Engineer: The target is a GST N-terminal domain-containing protein from unclassified Candidatus Omnitrophota, possibly just one domain of it: MLELFHFEDCPYCQKVRRKLEALDVSYLSHPSPGGSIKREFLNRFMPDLQFPLLVDVEKNIFMFESDDICNYLEKTYAKSK

The starting antibody Fv, with its heavy chain (HC) and light chain (LC) each numbered sequentially, is: VH: EVKLVESEGGLVQPGSSMKFSCTASGFAIRLHEMAWVRQVPGKGLEWVANIDQDGSFIDYLDSLKSRFIISRDNAKNILYLQMSSLKSEDTATYYCARMATDTKRDYWGQGTTLTVSS VL: DIVMTQSQKFMSTSVGDRVSVTCKASQNVYEFVAWYQQKPGQSPKALIYSATKRASGVPDRFTGSGSGTDFTLTINNVQSEDLAYFCQQSHSPPWTFGGGTKLEIK

Backbone model:
Amino acid sequence: MLELFHFEDCPYCQKVRRKLEALDVSYLSHPSPGGSIKREFLNRFMPDLQFPLLVDVEKNIFMFESDDICNYLEKTYAKSK
Amino acid sequence: EVKLVESEGGLVQPGSSMKFSCTASGFAIRLHEMAWVRQVPGKGLEWVANIDQDGSFIDYLDSLKSRFIISRDNAKNILYLQMSSLKSEDTATYYCARMATDTKRDYWGQGTTLTVSS
Amino acid sequence: DIVMTQSQKFMSTSVGDRVSVTCKASQNVYEFVAWYQQKPGQSPKALIYSATKRASGVPDRFTGSGSGTDFTLTINNVQSEDLAYFCQQSHSPPWTFGGGTKLEIK
Repeated sequence: MLELFHFEDCPYCQKVRRKLEALDVSYLSHPSPGGSIKREFLNRFMPDLQFPLLVDVEKNIFMFESDDICNYLEKTYAKSK
Repeated sequence: EVKLVESEGGLVQPGSSMKFSCTASGFAIRLHEMAWVRQVPGKGLEWVANIDQDGSFIDYLDSLKSRFIISRDNAKNILYLQMSSLKSEDTATYYCARMATDTKRDYWGQGTTLTVSS
Repeated sequence: DIVMTQSQKFMSTSVGDRVSVTCKASQNVYEFVAWYQQKPGQSPKALIYSATKRASGVPDRFTGSGSGTDFTLTINNVQSEDLAYFCQQSHSPPWTFGGGTKLEIK
């Protein structure tokens, strides 16, 4: 299961959301705008928290950086054409 | 070493077409969003177009959308800008750029100058 | 389109001074503002991302501040080079630039 921590106004999050849509990949959305309970909770445990944050539970992956995330998604979830 | 080298510019007449290429070295463009930015004398910097890693998402400056086409050849590591129906307003220095990421700066080429004049 | 306004086109200063370059967005761009430096004959170079974060290799005499619509680049200990500074919003396309501020060193 892929999980994405993101917020609507984040241009880097939009980059990842567009990639997931283009790959036809489902994911659990965790909206985390400034002031949200999710963001405040995560900030307590993650000193370098940034968005987007991708979690791939099945692959044991935890990653930041929208371009790195997009490249990971393409490499890992692009279907054979 | 990361490098972006734009093809030679020139002087063209209004209504002409021109194509810029940008050759990248030191990194694979397939992993990055790429862009063209221009610096217009007296008007400043304008973001012309950007294209994502596989070309699925492209944005243009609205006023240029009908005349300019951005494209990429990831196998050759080259970014392109096809310009048609050129106007004197298109006179500028054009920069090829690797777009910034969440935590990493963009990289710009040296730029190439297009002059559109009769 | 989001308009980025740098109201000061030119600013006179001296080596060693502290200078503040301002930029105003026509609508909320949150923290998604970058600052660029351009030397004569060179392409623009990023100094600041996300309003406050210095790009790698940028000296700490450059400081970004602000959020929402009002942004400031503070330059401490101004050096002798003539330089232009541009803000840019990266919140929504098109990624518009400010008109620029040129420092004139006396």

Where does it sit?

Analyst: Across target helix residues including Y12, K15, R18, D67 and N71, and loops bearing F7, D9 and E65. The HC meets both basic and acidic patches, while the LC covers the stretch from F7 to P11. All structures and binding effects here are computed, not measured. Each mutant is compared with the reference, the best design so far.

Engineer: What does HC T101S do in CDR-H3?

Analyst: Predicted affinity is higher, so this becomes the reference. Serine still rests against target D67 but loses threonine's hydrogen bond to E65. HC K104 gains a salt bridge to target D68, which may outweigh that loss.

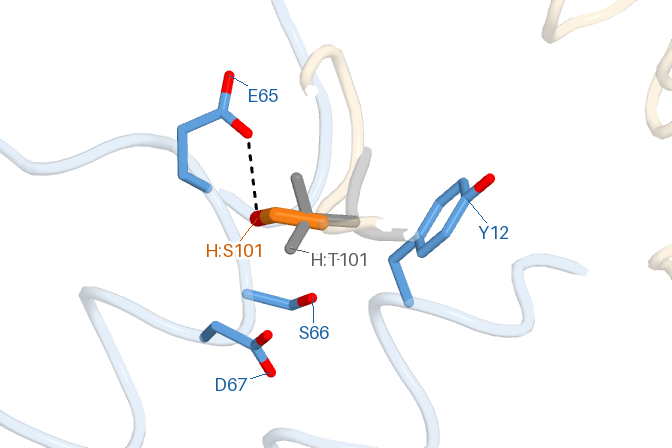
HC T101S near target E65 and D67, with the old side chain gray, the new one orange and target residues blue. Only one of the repeated predictions is pictured each time, with dashes for its possible hydrogen bonds; the description keeps to bonds found in a majority of the models.

Engineer: And HC F57D, in CDR-H2?

Analyst: Predicted affinity is far lower. The ring lay against target R18 and A22, and the mutant has no reliable placement. An acid might seem suited to R18, and the contacts leave the size of the drop unexplained.

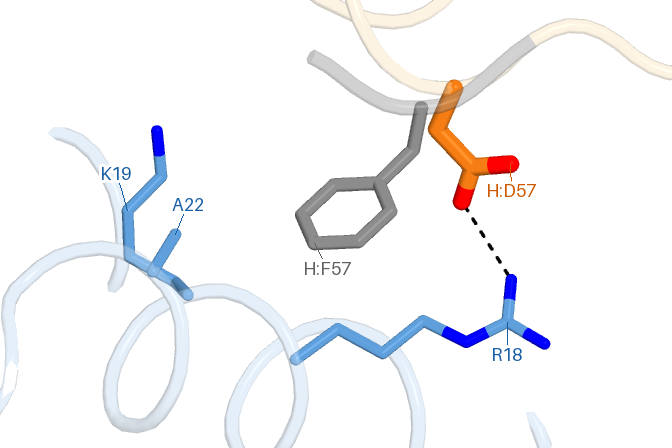
HC F57D beside target R18, K19 and A22.

Engineer: How about HC D102A in CDR-H3?

Analyst: It gives lower predicted affinity and an uncertain pose. Aspartate touches target Y12 and hydrogen-bonds to both the side chain and backbone of S66. Alanine cannot make those side-chain bonds, which probably matter more than relieving repulsion from target E65.

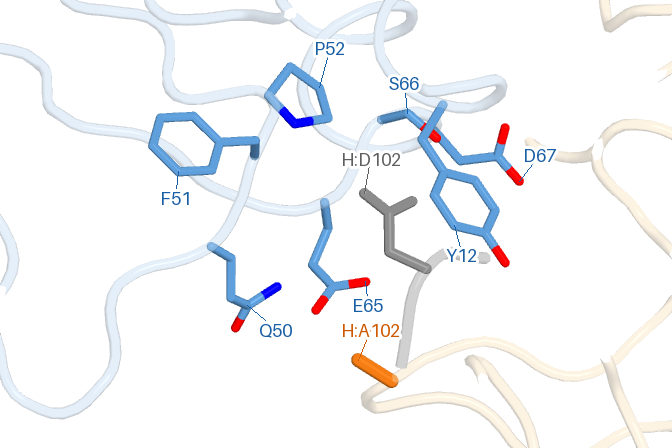
HC D102A laid onto the earlier pose, near target Y12, E65 and S66.

Engineer: What about HC F57W/LC S90M?

Analyst: Predicted affinity is about the same, so the reference stays. Tryptophan keeps the contact with target R18 but not A22. In CDR-L3, methionine only grazes target P11, as serine does, so the extra bulk finds little to do.

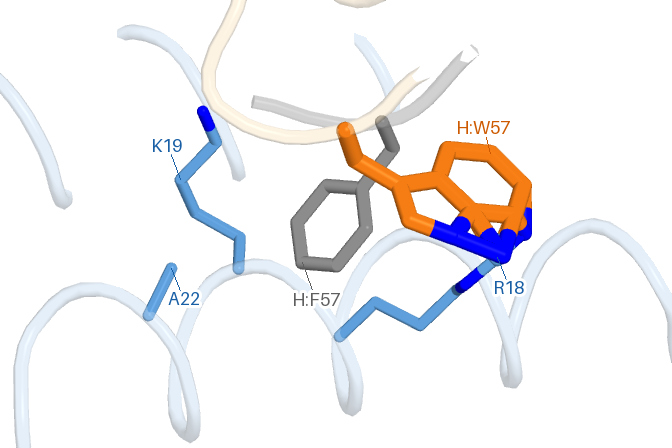
HC F57W beside target R18 and A22.

Engineer: And HC S101D/LC F32M?

Analyst: Again, predicted affinity hardly moves, and neither mutation is kept. The pose shifts: HC D101 leaves target D67 and takes up the contacts with Y12, E65 and S66 characteristic of HC D102. In CDR-L1, methionine retains only target F7, where the ring also covered D9, C10 and P11. New bonds from HC E33 and Q53 may offset that loss.

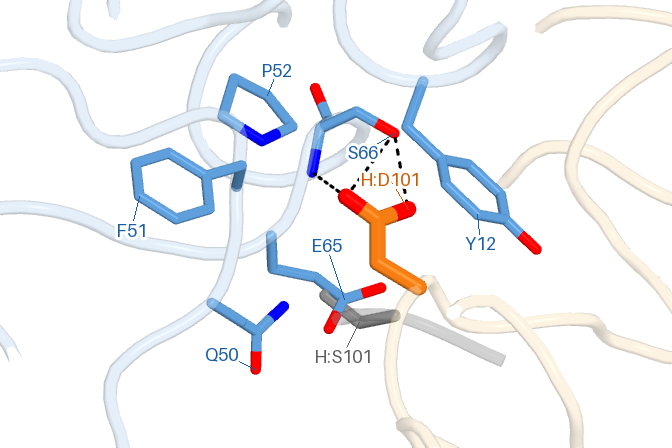
HC S101D near target Y12, E65 and S66, with the old binder laid onto the new pose.

Engineer: What happens with HC F57E/LC H91L?

Analyst: The prediction is for much lower affinity, with no dependable pose. The ring against target R18 goes, as does the CDR-L3 histidine's hydrogen bond to target D9, which leucine cannot replace. Either mutation could be responsible.

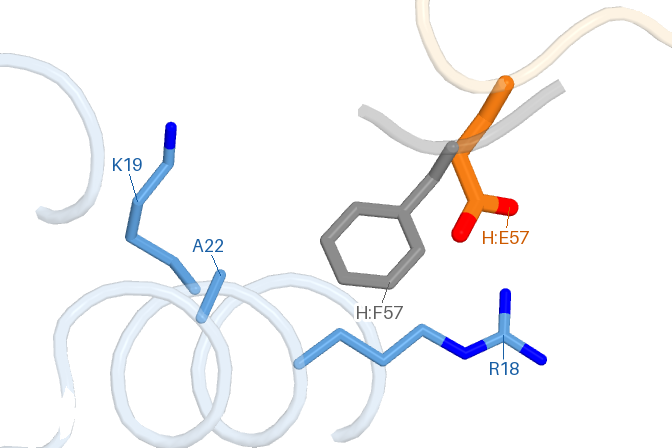
HC F57E beside target R18, K19 and A22.

Engineer: And HC D102R?

Analyst: Predicted affinity is far lower, and the placement is uncertain. A positive charge near target E65 sounds attractive, but long arginine probably cannot reproduce the short aspartate's bonds to S66.

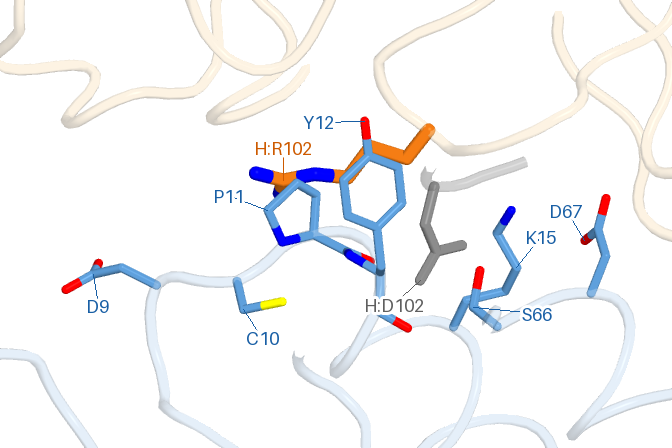
HC D102R laid onto the earlier pose, near target Y12, K15 and S66.

Engineer: What does HC F57N/S101M give?

Analyst: Far higher predicted affinity, and both mutations enter the reference. Residue 101 trades target D67 for Y12, whose ring suits methionine's flexible, nonpolar chain, while asparagine only brushes R18. HC Q53 gains hydrogen bonds to target K15 and N71, and HC E33 a backbone bond to D67. HC D54 loses its salt bridge to target K19, but repulsions near E74 and E65 also disappear. This pair alone cannot apportion the credit.

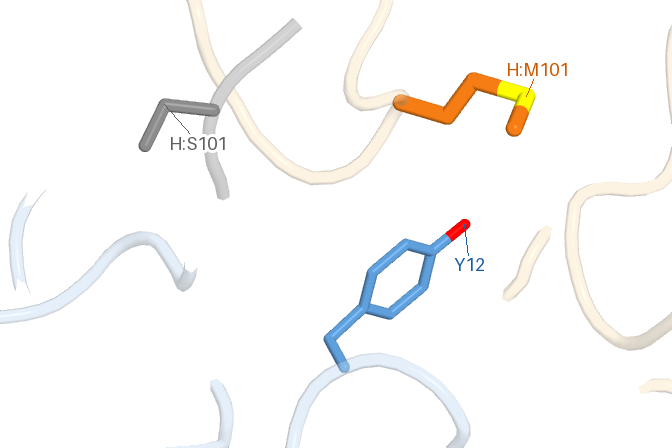
HC S101M against target Y12, with the old binder laid onto the new pose.

Engineer: How does HC T103N fare, in CDR-H3?

Analyst: Predicted affinity is much lower. Threonine nestles against target E65 and hydrogen-bonds to it, whereas the mutant has no trustworthy pose. Asparagine can donate hydrogen bonds too, so threonine's shape and reach probably matter.

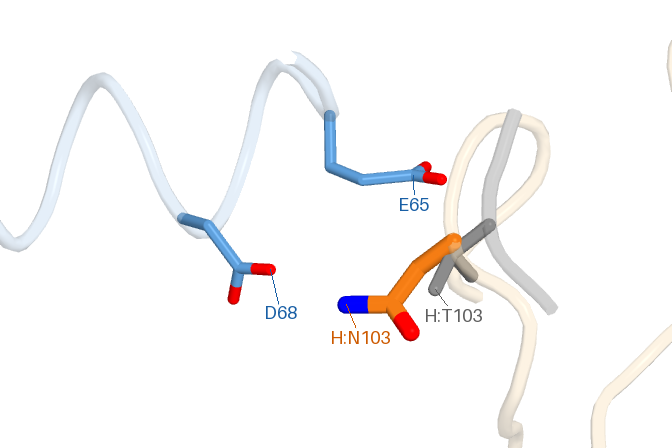
HC T103N near target E65 and D68.

Engineer: And HC N57E/LC F32I?

Analyst: Predicted affinity is lower, even though glutamate forms a salt bridge with target R18. Isoleucine keeps target F7, P11 and Y12 but misses C10, and LC S90 loses its backbone bond to Y12. A flat ring may fit this patch better, though the mutations are not separated.

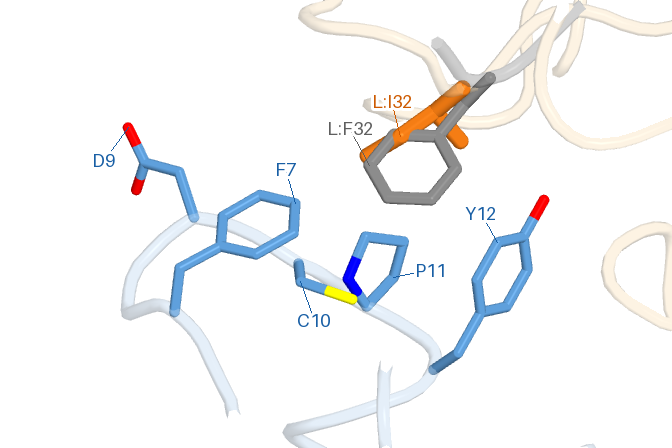
LC F32I over target F7, C10, P11 and Y12.

Engineer: What about HC L31F/D102G?

Analyst: That pair has far lower predicted affinity and no settled pose. Leucine in CDR-H1 lies against target N71, where a ring may fit poorly. Glycine removes the side chain that bonds to target S66, a loss consistent with the other D102 mutants, but the blame may be shared.

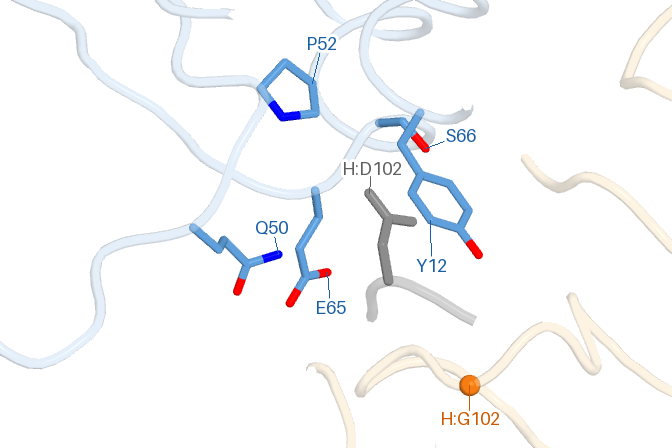
HC D102G laid onto the earlier pose, near target Y12, Q50 and S66.

Engineer: And HC M101S by itself?

Analyst: Predicted affinity is far lower. Serine returns from target Y12 to D67, and the bonds recently gained by HC E33 and Q53 vanish. Salt bridges from HC D52 and D54 to target K19 do not compensate. This isolates methionine's value and suggests that it supports the wider arrangement.

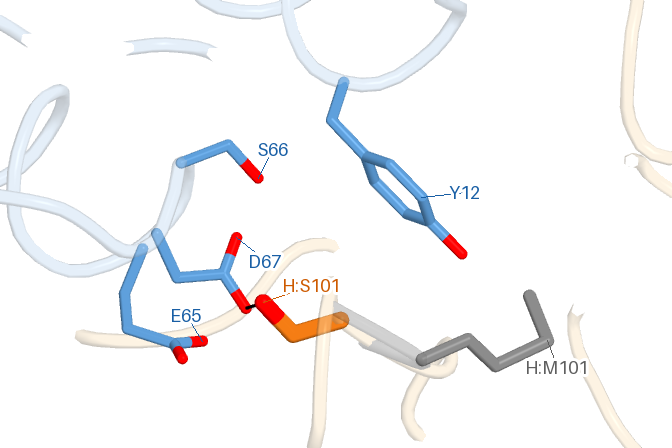
HC M101S near target Y12 and D67.

Engineer: What comes of HC E33Q/LC Y30D?

Analyst: Much lower predicted affinity, with an unreliable pose. Glutamine in CDR-H1 gives up the charge that pairs with target K15. In CDR-L1, aspartate replaces a tyrosine hydrogen-bonded to target D9, potentially setting acid against acid. Both are plausible causes.

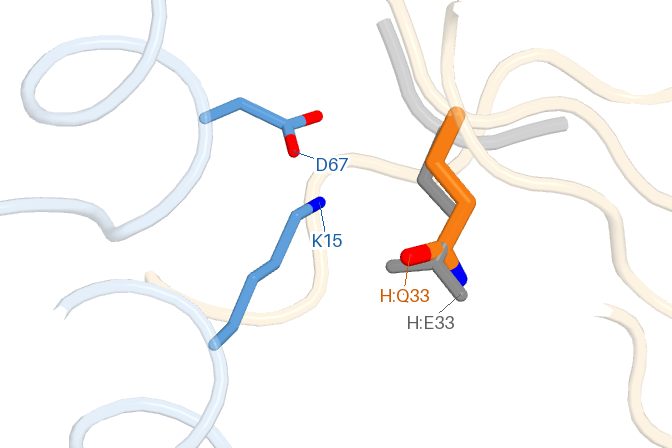
HC E33Q laid onto the earlier pose, near target K15 and D67.

Engineer: And LC Y49P, in the framework?

Analyst: Here predicted affinity is far lower. Tyrosine's hydrogen bond to target Q50 disappears, and proline only skims Y12. HC D102 also loses its backbone bond to Q50, and HC R105 its salt bridges to target E65 and D68. Proline may distort the framework that supports CDR-H3.

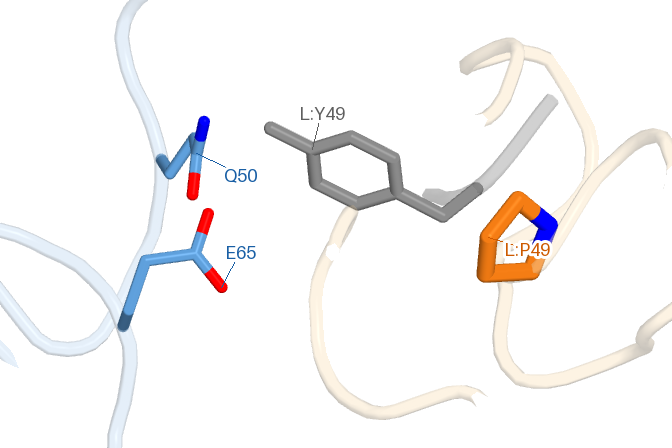
LC Y49P near target Q50 and E65.

Engineer: How about HC H32I/LC E31T?

Analyst: Predicted affinity is higher, making this the reference. In CDR-H1, isoleucine scarcely reaches target D67, just like histidine. In CDR-L1, threonine gives up a salt bridge to target R39 and makes no lasting contact. The benefit looks indirect: HC R98 gains a salt bridge to target D67 and LC H91 a hydrogen bond to D9, although HC R105 loses its bridges. Neither mutation can be credited alone.

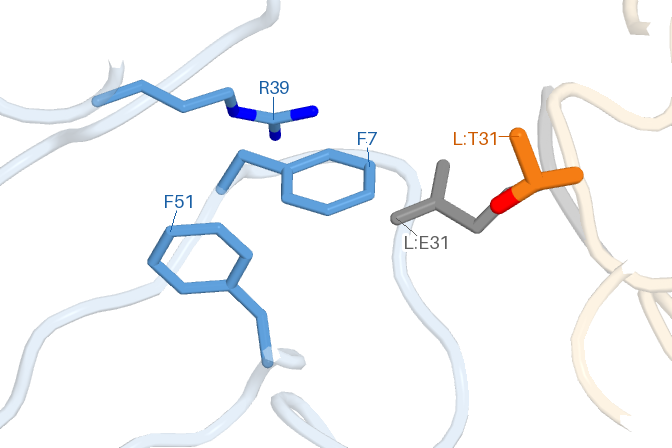
LC E31T near target F7, R39 and F51.

Engineer: And LC Y30I/F32H?

Analyst: The mutant's predicted affinity is far lower. The pose moves, and neither new residue holds a steady contact. Tyrosine's bond to target D9 and phenylalanine's cover of F7, C10, P11 and Y12 are gone, along with the LC S90 bond to Y12. Those rings probably help anchor the LC.

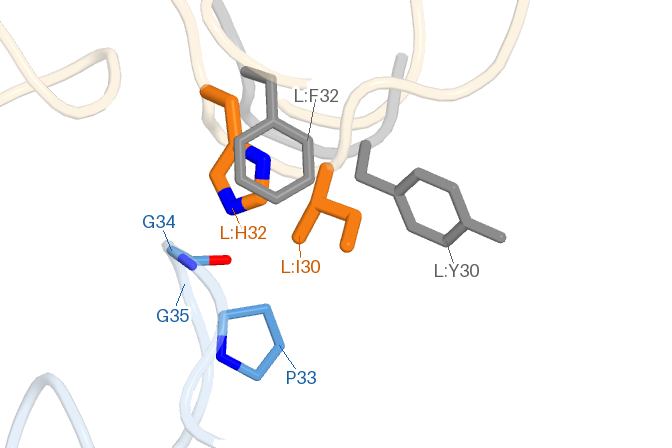
LC Y30I/F32H near target P33, G34 and G35, with the old binder laid onto the new pose.

Engineer: What does HC N57S/LC Y30F do?

Analyst: Predicted affinity is essentially unchanged, and the reference stands. Serine loses only a faint contact with target R18. Phenylalanine stays against target D9, though both the tyrosine's and LC H91's hydrogen bonds to it are lost. The ring may matter more than its hydroxyl.

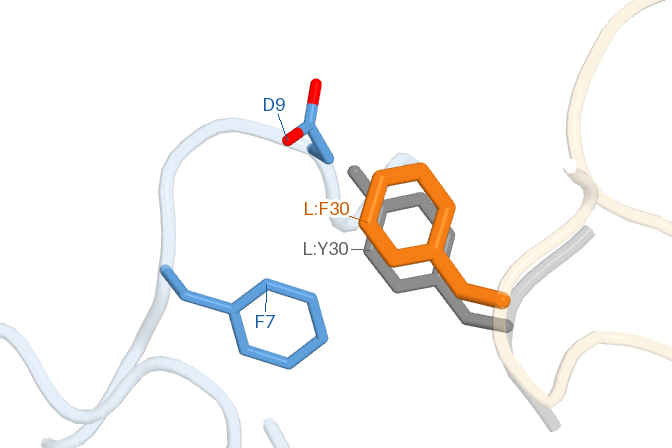
LC Y30F beside target F7 and D9.

Engineer: And HC N57F/M101S?

Analyst: Predicted affinity is lower. Phenylalanine again lies against target R18, and serine now touches Y12, but presumably offers it less nonpolar surface than methionine does. That agrees with M101S alone, although the effect of N57F is not isolated.

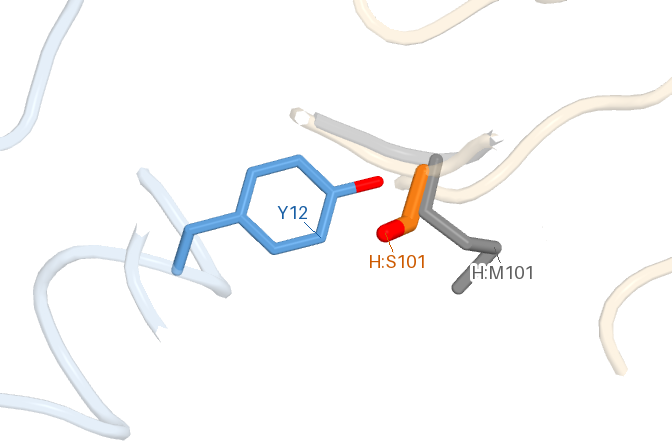
HC M101S beside target Y12.

Engineer: Which design is best overall?

Analyst: The one carrying HC H32I/F57N/T101M and LC E31T, with a confidently modelled interface and far higher predicted affinity than the start: VH: EVKLVESEGGLVQPGSSMKFSCTASGFAIRLIEMAWVRQVPGKGLEWVANIDQDGSNIDYLDSLKSRFIISRDNAKNILYLQMSSLKSEDTATYYCARMAMDTKRDYWGQGTTLTVSS VL: DIVMTQSQKFMSTSVGDRVSVTCKASQNVYTFVAWYQQKPGQSPKALIYSATKRASGVPDRFTGSGSGTDFTLTINNVQSEDLAYFCQQSHSPPWTFGGGTKLEIK

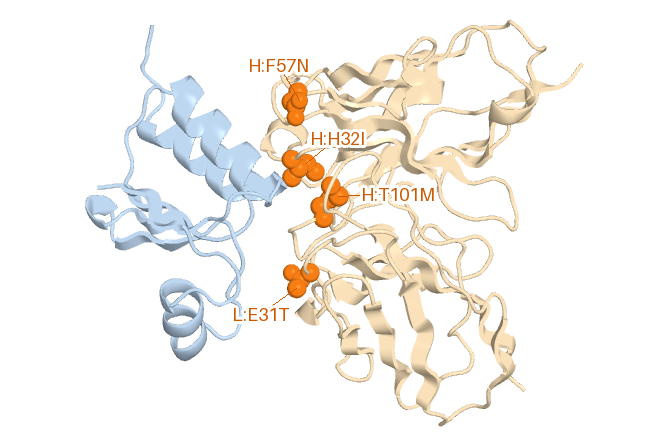
The whole final complex, with the target pale blue, the binder pale orange and side chains that differ from the start as orange spheres.

Engineer: So what does this target want from a binder?

Analyst: The predictions favor a CDR-H3 with methionine at HC 101 against target Y12, aspartate at HC 102 bonding to S66, and threonine at HC 103 bonding to E65. They also favor keeping LC Y49 at target Q50 and, on evidence from paired mutations, aromatic rings at LC 30 and 32 over the target's F7 to Y12 stretch. HC E33 pairs with target K15, while HC Q53 and R98 engage D67, though these are not tested individually.

HC 57 appears to accept several neutral side chains, but every mutant with an acid there has lower predicted affinity. The predictions also argue against replacing HC D102 or T103, shrinking HC M101 to serine, or putting proline at LC 49. An added salt bridge is no guarantee of higher predicted affinity, and the fit around target Y12, E65 and S66 appears to count for more.